Engineer: The target is a DUF2383 domain-containing protein from Clostridia.

Target sequence: MKGNTIKDLNKFLTGIHMGGATFKDYLNKAENLKLKEELREIVESFKRHEEAITHRIEALGGNASDSLGIIGNISEAFEKLKLIPINKDSEVCEHAIKAMNMGIKNANKFLEENENMDESIMNDIKGVIKDYDNQLEKLNSIQKKLKEL

Starting minibinder: SDSDDAEAALLFLFQYLAQLLALHKMLRRLRRAARRSPSPEIRARIRTTIRNIRFLIALIDDYATDDFNAGLIPPRIYRRTQRILRRVRRDL

Predicted complex (target, then binder):
């Protein structure tokens, strides 16, 4: 039981590490000041989530995956694969919205697959989802304004 | 929206695969360095890199399988993904 919990939390944490790197790359690409401010807030939020989940894993006696092995320039890999270019602020924001929706989907999947996990851990994950929803709302508002320009 | 979902699924899958391959390359580099100049630090980095690769494999398998079952990822890309995961797993 503890071993499955630690493995599932580490899979979730690895997803948070990947998300943090992705938003950090979007922050580096963004030029619009409002978009950069929101992306910075998202990057800081991911750091808080990484700390919270790491703490839970360690409290269970596990070893948390760390972000040191994660390569930070994910959008450069996209460009090398000749996928959709991420050049304009509206494109950066669109991808940020898609990434946030993926995060929400994965966090909900975690809750569904781990219904019997300790309540305090599940509440942390629900807090992550609430934060993602808030950030998604802000990104959608920014995208609307970017399209008006 | 189903078209946008399929595009997003492929983009994120390729992103995660690129990161996996980068970690695998780092593992091979660390192992070469350990053969030349063993140290507790290099051994610890190897252990950490292996752990990160295992969790990333599990994450990619989970996402790719869900997206494939939802019709968002073509069968040939799903099969290629699974082959990559198996190859990296065997090399750990």
């Amino acid at each position: 039981m503890k071993g499955n919990t630690i493995k599932d939390l580490n899979k979730f944490l690895t997803g948070i590490h990947m998300g943090g790197a992705t938003f950090k790359d979007y922050l580096n690409k963004a030029e619009n000041l409002k978009l950069k401010e929101e992306l910075r807030e998202i990057v800081e939020s991911f750091k808080r989530h990484e700390e919270a989940i790491t703490h839970r894993i360690e409290a269970l006696g596990g070893n948390a995956s760390d972000s040191l092995g994660i390569i930070g320039n994910i959008s450069e890999a996209f460009e090398k694969l000749k996928l959709i270019p991420i050049n304009k602020d509206s494109e950066v924001c669109e991808h940020a919205i898609k990434a946030m929706n993926m995060g929400i989907k994965n966090a909900n999947k975690f809750l569904e697959e781990n219904e019997n996990m300790d309540e305090s851990i599940m509440n942390d994950i629900k807090g992550v989802i609430k934060d993602y929803d808030n950030q998604l709302e802000k990104l959608n508002s920014i995208q609307k304004k970017l399209k008006e320009l | 929206s189903d078209s946008d979902d399929a595009e997003a699924a492929l983009l994120f899958l390729f992103q995660y695969l690129a990161q996996l391959l980068a970690l695998h390359k780092m593992l091979r580099r660390l192992r070469r360095a350990a053969r030349r100049s063993p140290s507790p630090e290099i051994r610890a980095r190897i252990r950490t890199t292996i752990r990160n690769i295992r969790f990333l494999i599990a994450l990619i398998d989970d996402y790719a399988t869900d997206d494939f079952n939802a019709g968002l990822i073509p069968p040939r890309i799903y099969r290629r993904t699974q082959r990559i995961l198996r190859r990296v797993r065997r090399d750990l």

Analyst: All structures and binding effects here are model predictions, so experiments might show otherwise.

Engineer: Binder Y63, in helix 2, hydrogen-bonds to target N106. Is Y63F a tighter or looser binder?

Analyst: Tighter, as predicted, and it becomes the incumbent. Phenylalanine gives up that bond and meets target M102, probably a good partner for a nonpolar ring.

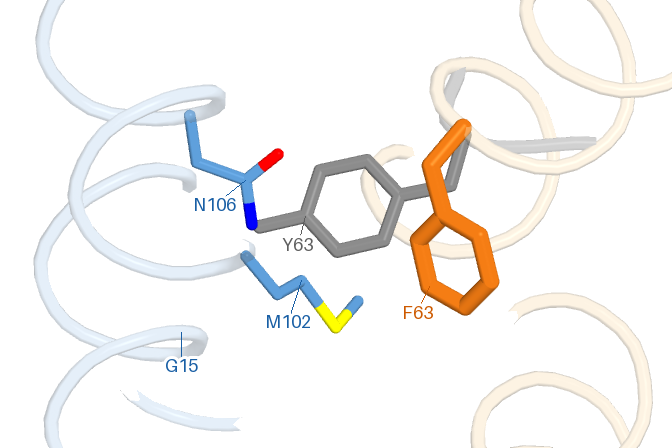
Y63F beside target M102 and N106, with the old side chain gray, the new orange and target residues blue. Dashes in these pictures mark polar contacts in a single prediction; the text follows the consensus of the predictions, so the two can differ.

Engineer: Binder Y16, in helix 1, touches target M18 and M102; F55, in helix 2, touches target K7, N10, T14 and S65. Is Y16M/F55T better, worse or tied?

Analyst: Far worse in the predictions. Methionine keeps only target M18, and threonine reaches target N10 and K11. Lost aromatic packing at either position could be responsible.

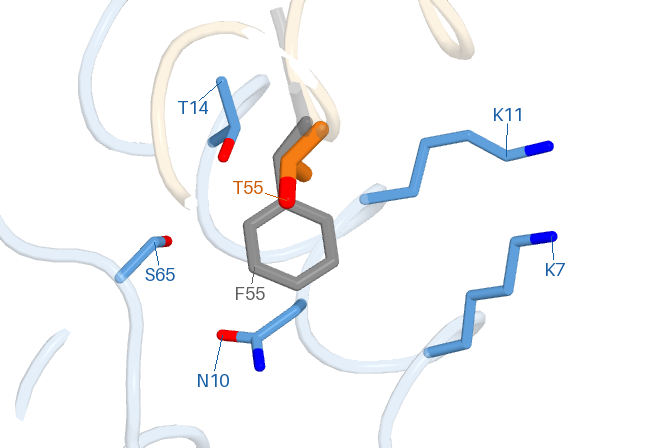
F55T near target K7, N10 and K11.

Engineer: Binder Q19, in helix 1, touches target M18 and I70 and hydrogen-bonds to N73 and the G69 and I71 backbone. Would you agree that Q19Y binds better?

Analyst: No, it is predicted to bind worse. The binder shifts, with tyrosine bonding to target T22, apparently a poor substitute for the loop backbone.

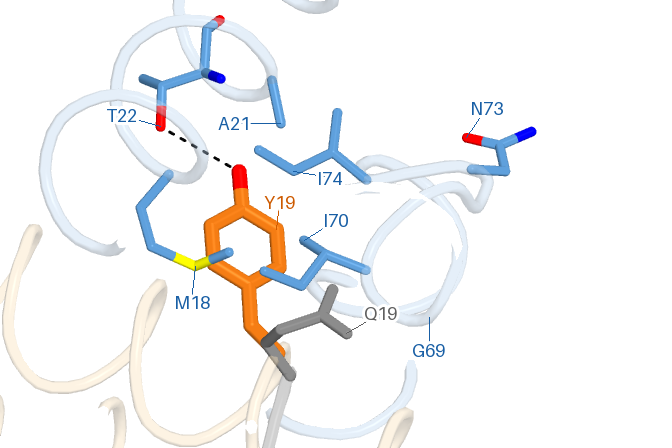
Q19Y among target M18, T22 and G69.

Engineer: Binder Q15 hydrogen-bonds to target T22 and touches I74 and A77. Does replacing both glutamines, Q15Y/Q19W, affect binding?

Analyst: It seems to: modelled binding weakens. Both rings find packing in a shifted pose, and tyrosine bonds to target D25, but this may not repay the lost loop bonds.

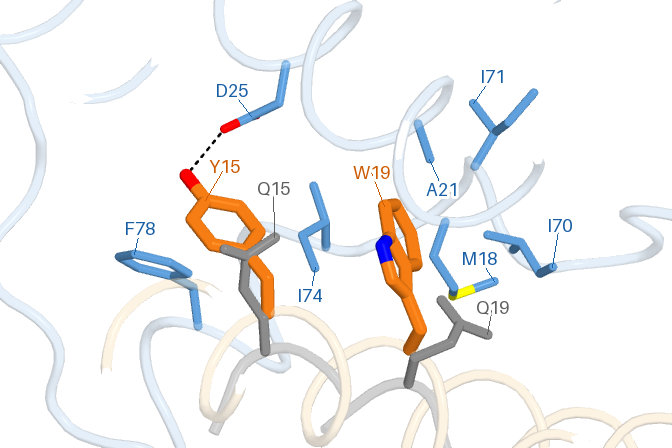
Q15Y/Q19W near target M18, D25 and I74.

Engineer: In helix 2, binder R51 grazes target N63, while F55 lies across target K7, N10, T14 and S65. Is binding gained or reduced with R51V/F55A?

Analyst: Gained, by prediction, and both replacements stay. Valine rests against target N63 and S65, while alanine keeps only N10. Compact side chains may fit better here, though neither is tested alone.

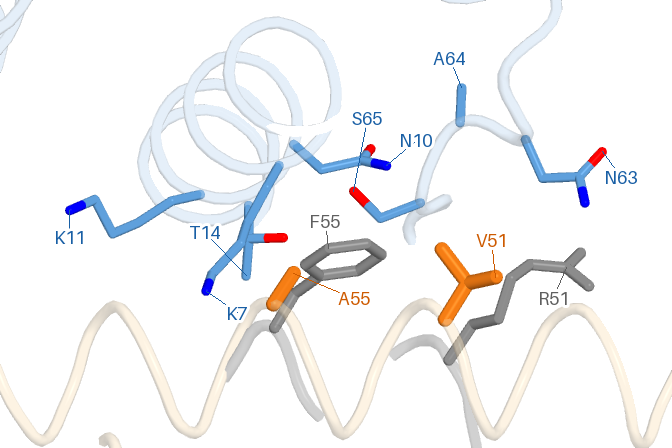
R51V/F55A near target N10, N63 and S65.

Engineer: Binder Q19 holds the target's G69 backbone, and F63 touches target M102 and N106. Is Q19A/F63T tighter or looser than the incumbent?

Analyst: Predicted to be far looser. No reliable complex emerges, so there are no new contacts to interpret.

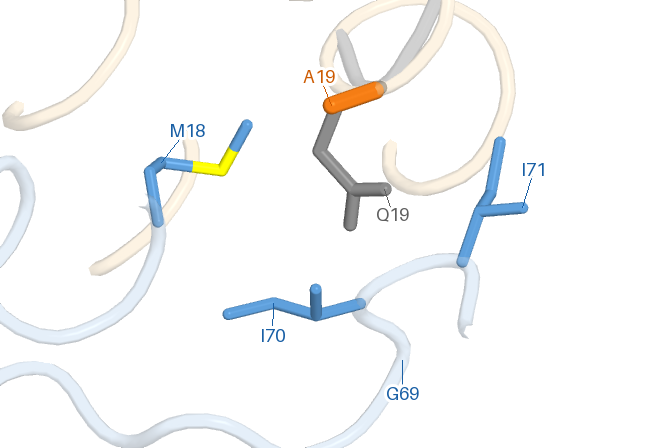
Q19A overlaid on the earlier pose, near target G69 and I71.

Engineer: Binder T48 skims target D66, and A55 touches target N10. Adding the loop-binding glutamine, how would you tag Q19L/T48S/A55G?

Analyst: Far worse, as computed, with no dependable placement. Leucine's side chain cannot hydrogen-bond and glycine may loosen helix 2, but their effects are entangled.

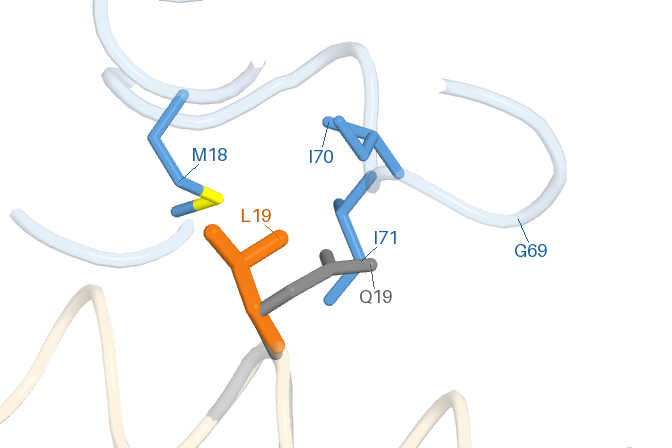
Q19L overlaid on the earlier pose, near target M18 and I70.

Engineer: Q19A/F63N again changes the residues facing target G69 and N106. Suppose I claim it beats the incumbent.

Analyst: I disagree; expected binding is far worse. The pose is too uncertain to show which replacement matters.

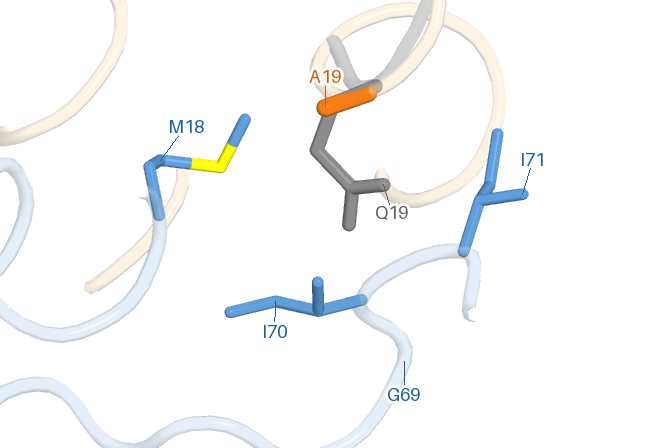
Q19A from this pair on the earlier pose, beside target G69 and I70.

Engineer: Does Q19A alone, at that same loop contact, affect binding?

Analyst: It seems to: predicted binding weakens sharply, again without a settled pose. Losing this amide could suffice to explain both double variants containing Q19A.

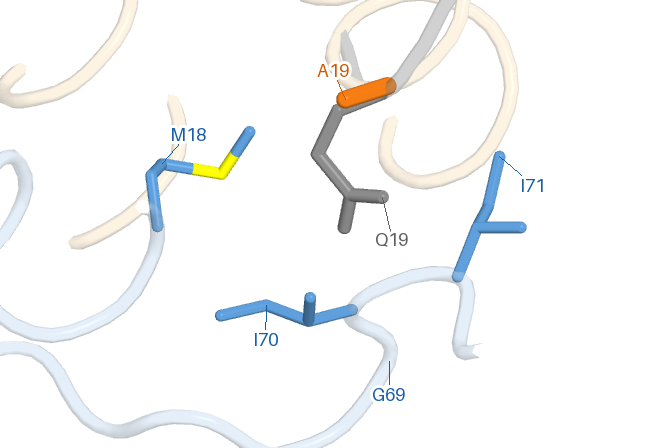
Q19A superimposed on the earlier pose, by target M18 and G69.

Engineer: Binder A18, in helix 1, has no steady partner, and F63 lies against target M102 and N106. Does A18V/F63I gain or lose binding?

Analyst: It gains in the predictions and becomes the incumbent. Valine brushes target I71, and isoleucine only grazes M102 and N106, which explains little. New packing of binder Q19 against target I71, and binder L56 against target M18, may help.

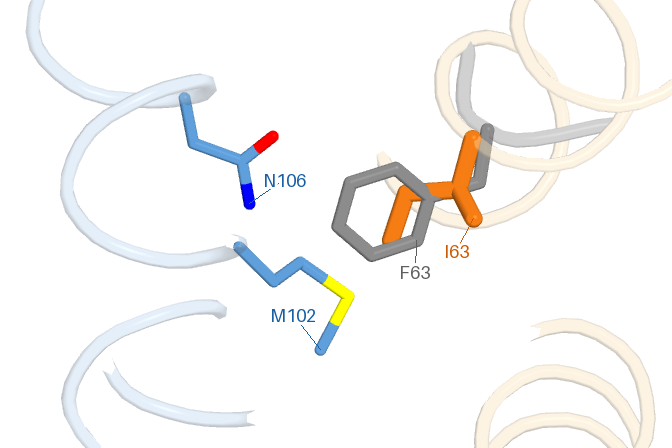
F63I beside target M102 and N106.

Engineer: In helix 2, binder R45 forms a salt bridge with target D66, and N52 hydrogen-bonds to that aspartate's side chain and backbone. Is R45K/N52A tighter or looser?

Analyst: Looser, as modelled. Both new residues make only glancing contacts, so the lost bonds to target D66 are the likely cost.

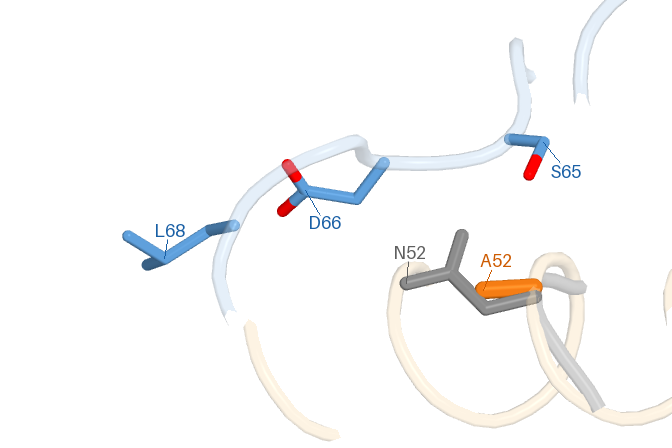
N52A near target S65, D66 and L68.

Engineer: Binder A55 touches target N10 and T14, and L59 touches target K11 and T14. Better, worse or tie for A55I/L59Q?

Analyst: Far worse by prediction, with no trustworthy pose. Isoleucine might crowd the target helix, or glutamine might spoil leucine's nonpolar packing.

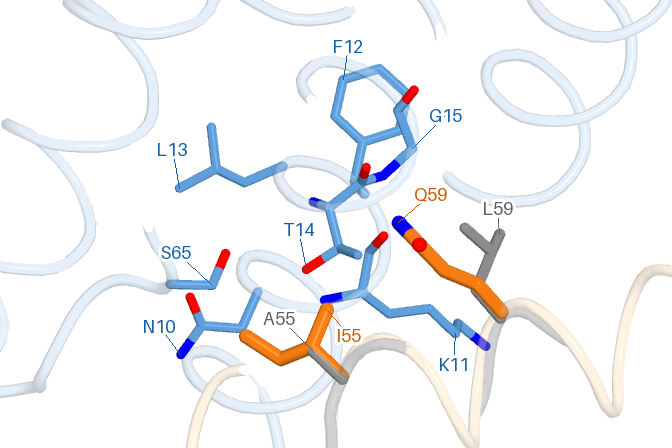
A55I/L59Q overlaid on the earlier pose, near target N10, K11 and T14.

Engineer: In helix 1, binder E7 contacts target I84, and L23 contacts target G69. Agree or disagree that E7N/L23K binds better?

Analyst: Disagree; computed binding is worse. Asparagine retains target I84, while lysine bonds to the target's L68 backbone. That bond may not offset placing a charge where leucine packed.

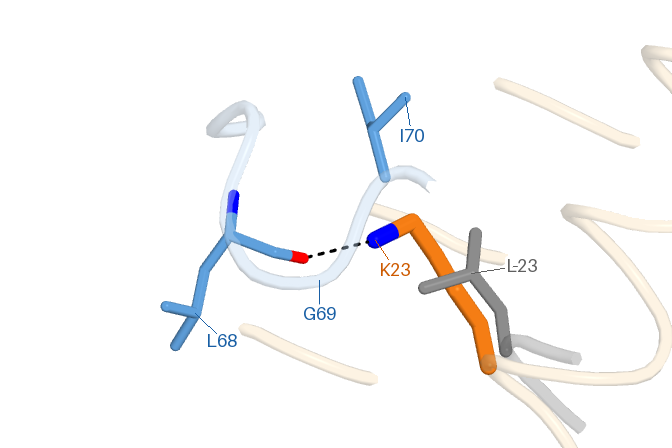
L23K beside target L68, G69 and I70.

Engineer: Binder Q15 touches target I74 and F78. Binder D62 pairs with target K11 and K109 but sits near the like-charged E113, and binder I63 grazes target M102 and N106. Does Q15H/D62W/I63N affect binding?

Analyst: It seems to: predicted binding improves, and all three carry forward. Histidine bonds to the target's I71 backbone, and asparagine to target N106. Tryptophan spreads over target K11, N106, K109 and F110 and hydrogen-bonds to E113. Broader packing and less repulsion plausibly help, but no replacement can be credited alone.

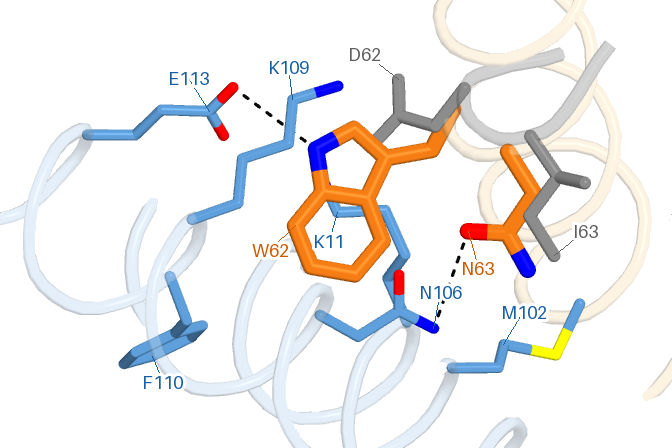
D62W/I63N among target K11, N106, K109, F110 and E113.

Engineer: Binder N52 still bonds to target D66, and A55 touches target N10. Is N52Y/A55S tighter or looser?

Analyst: Far looser in the model, which cannot place it reliably. Tyrosine may be too bulky to reproduce asparagine's bonds, though serine could contribute.

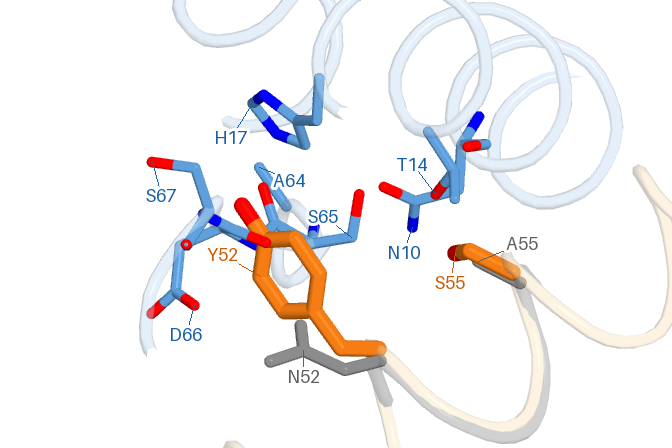
N52Y/A55S overlaid on the earlier pose, near target N10, S65 and D66.

Engineer: In this incumbent, Q19 bonds to the backbone of target G69 and I71. How would you tag Q19A now?

Analyst: Far worse, as predicted. Alanine only brushes target I74, the pose moves, and binder H15 loses its backbone bond too. The glutamine appears to position its neighbours.

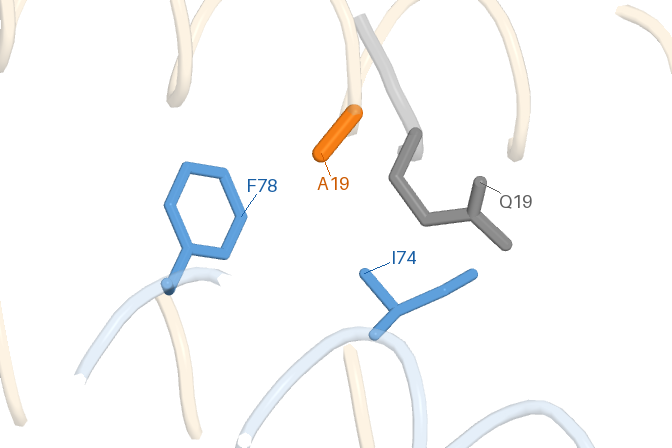
Q19A near target I74 and F78, with the old binder laid onto the new pose.

Engineer: That glutamine also rests against target M18 and I70. Would you agree that Q19L binds better?

Analyst: No, expected binding is far worse. Leucine keeps both contacts and adds target F78 in a shifted pose, suggesting that packing cannot replace the hydrogen bonds.

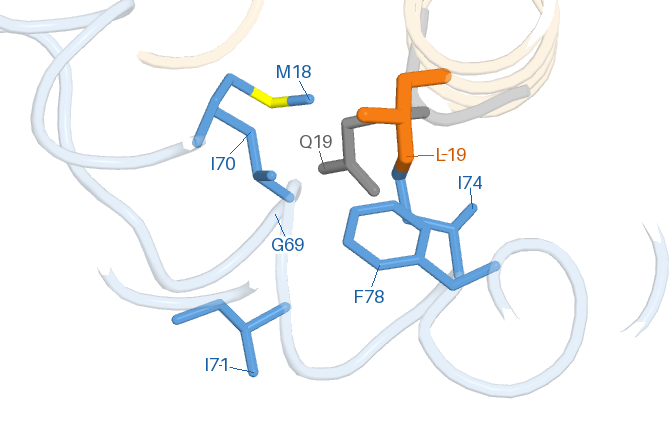
Q19L among target M18, I70 and F78.

Engineer: Binder D4, early in helix 1, sits near the like-charged target E94. Is binding gained or reduced with D4E?

Analyst: Neither; it is predicted to be about unchanged, so the incumbent stays. Glutamate probably preserves the same repulsion.

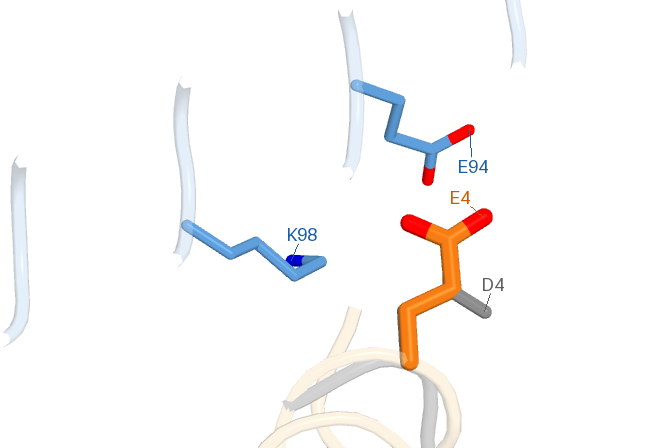
D4E near target E94 and K98.

Engineer: Which design is best overall?

Analyst: The one carrying Q15H/A18V/R51V/F55A/D62W/Y63N, predicted to bind far better than the start.

Its sequence: SDSDDAEAALLFLFHYLVQLLALHKMLRRLRRAARRSPSPEIRARIRTTIVNIRALIALIDWNATDDFNAGLIPPRIYRRTQRILRRVRRDL

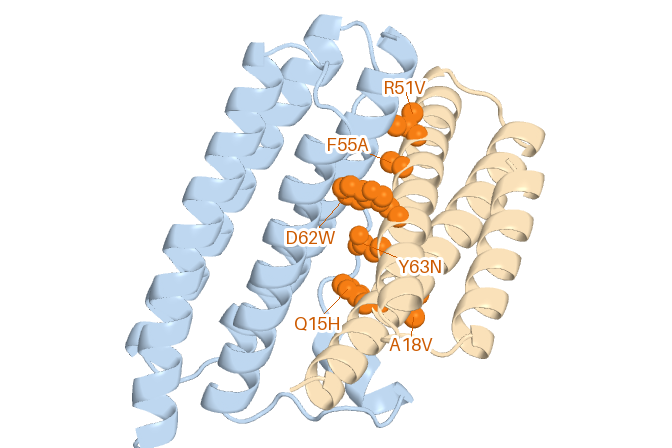
The final complex, with the target pale blue, the binder pale orange and side chains that differ from the start as orange spheres.

Engineer: What does this target want from a binder?

Analyst: Most clearly, the predictions favor glutamine at binder position 19, bonding to the target's G69 and I71 backbone. Nearby, binder H15 adds a backbone bond, while L11, F12 and Y16 cover the target's nonpolar M18, I74, F78 and M102.

On helix 2, they favor compact residues at 51 and 55, asparagine at 52 for target D66, leucine at 59 and tryptophan at 62, although this evidence comes from combined replacements. Position 63 is more permissive: phenylalanine, isoleucine and asparagine each appear in an improved variant. Binder D66 and D67 supply salt bridges to target K109 and K105.

The predictions argue against small, aliphatic or aromatic substitutes for binder Q19. More tentatively, they discourage giving up the bonds to target D66 or putting polar side chains in place of binder L23 and L59.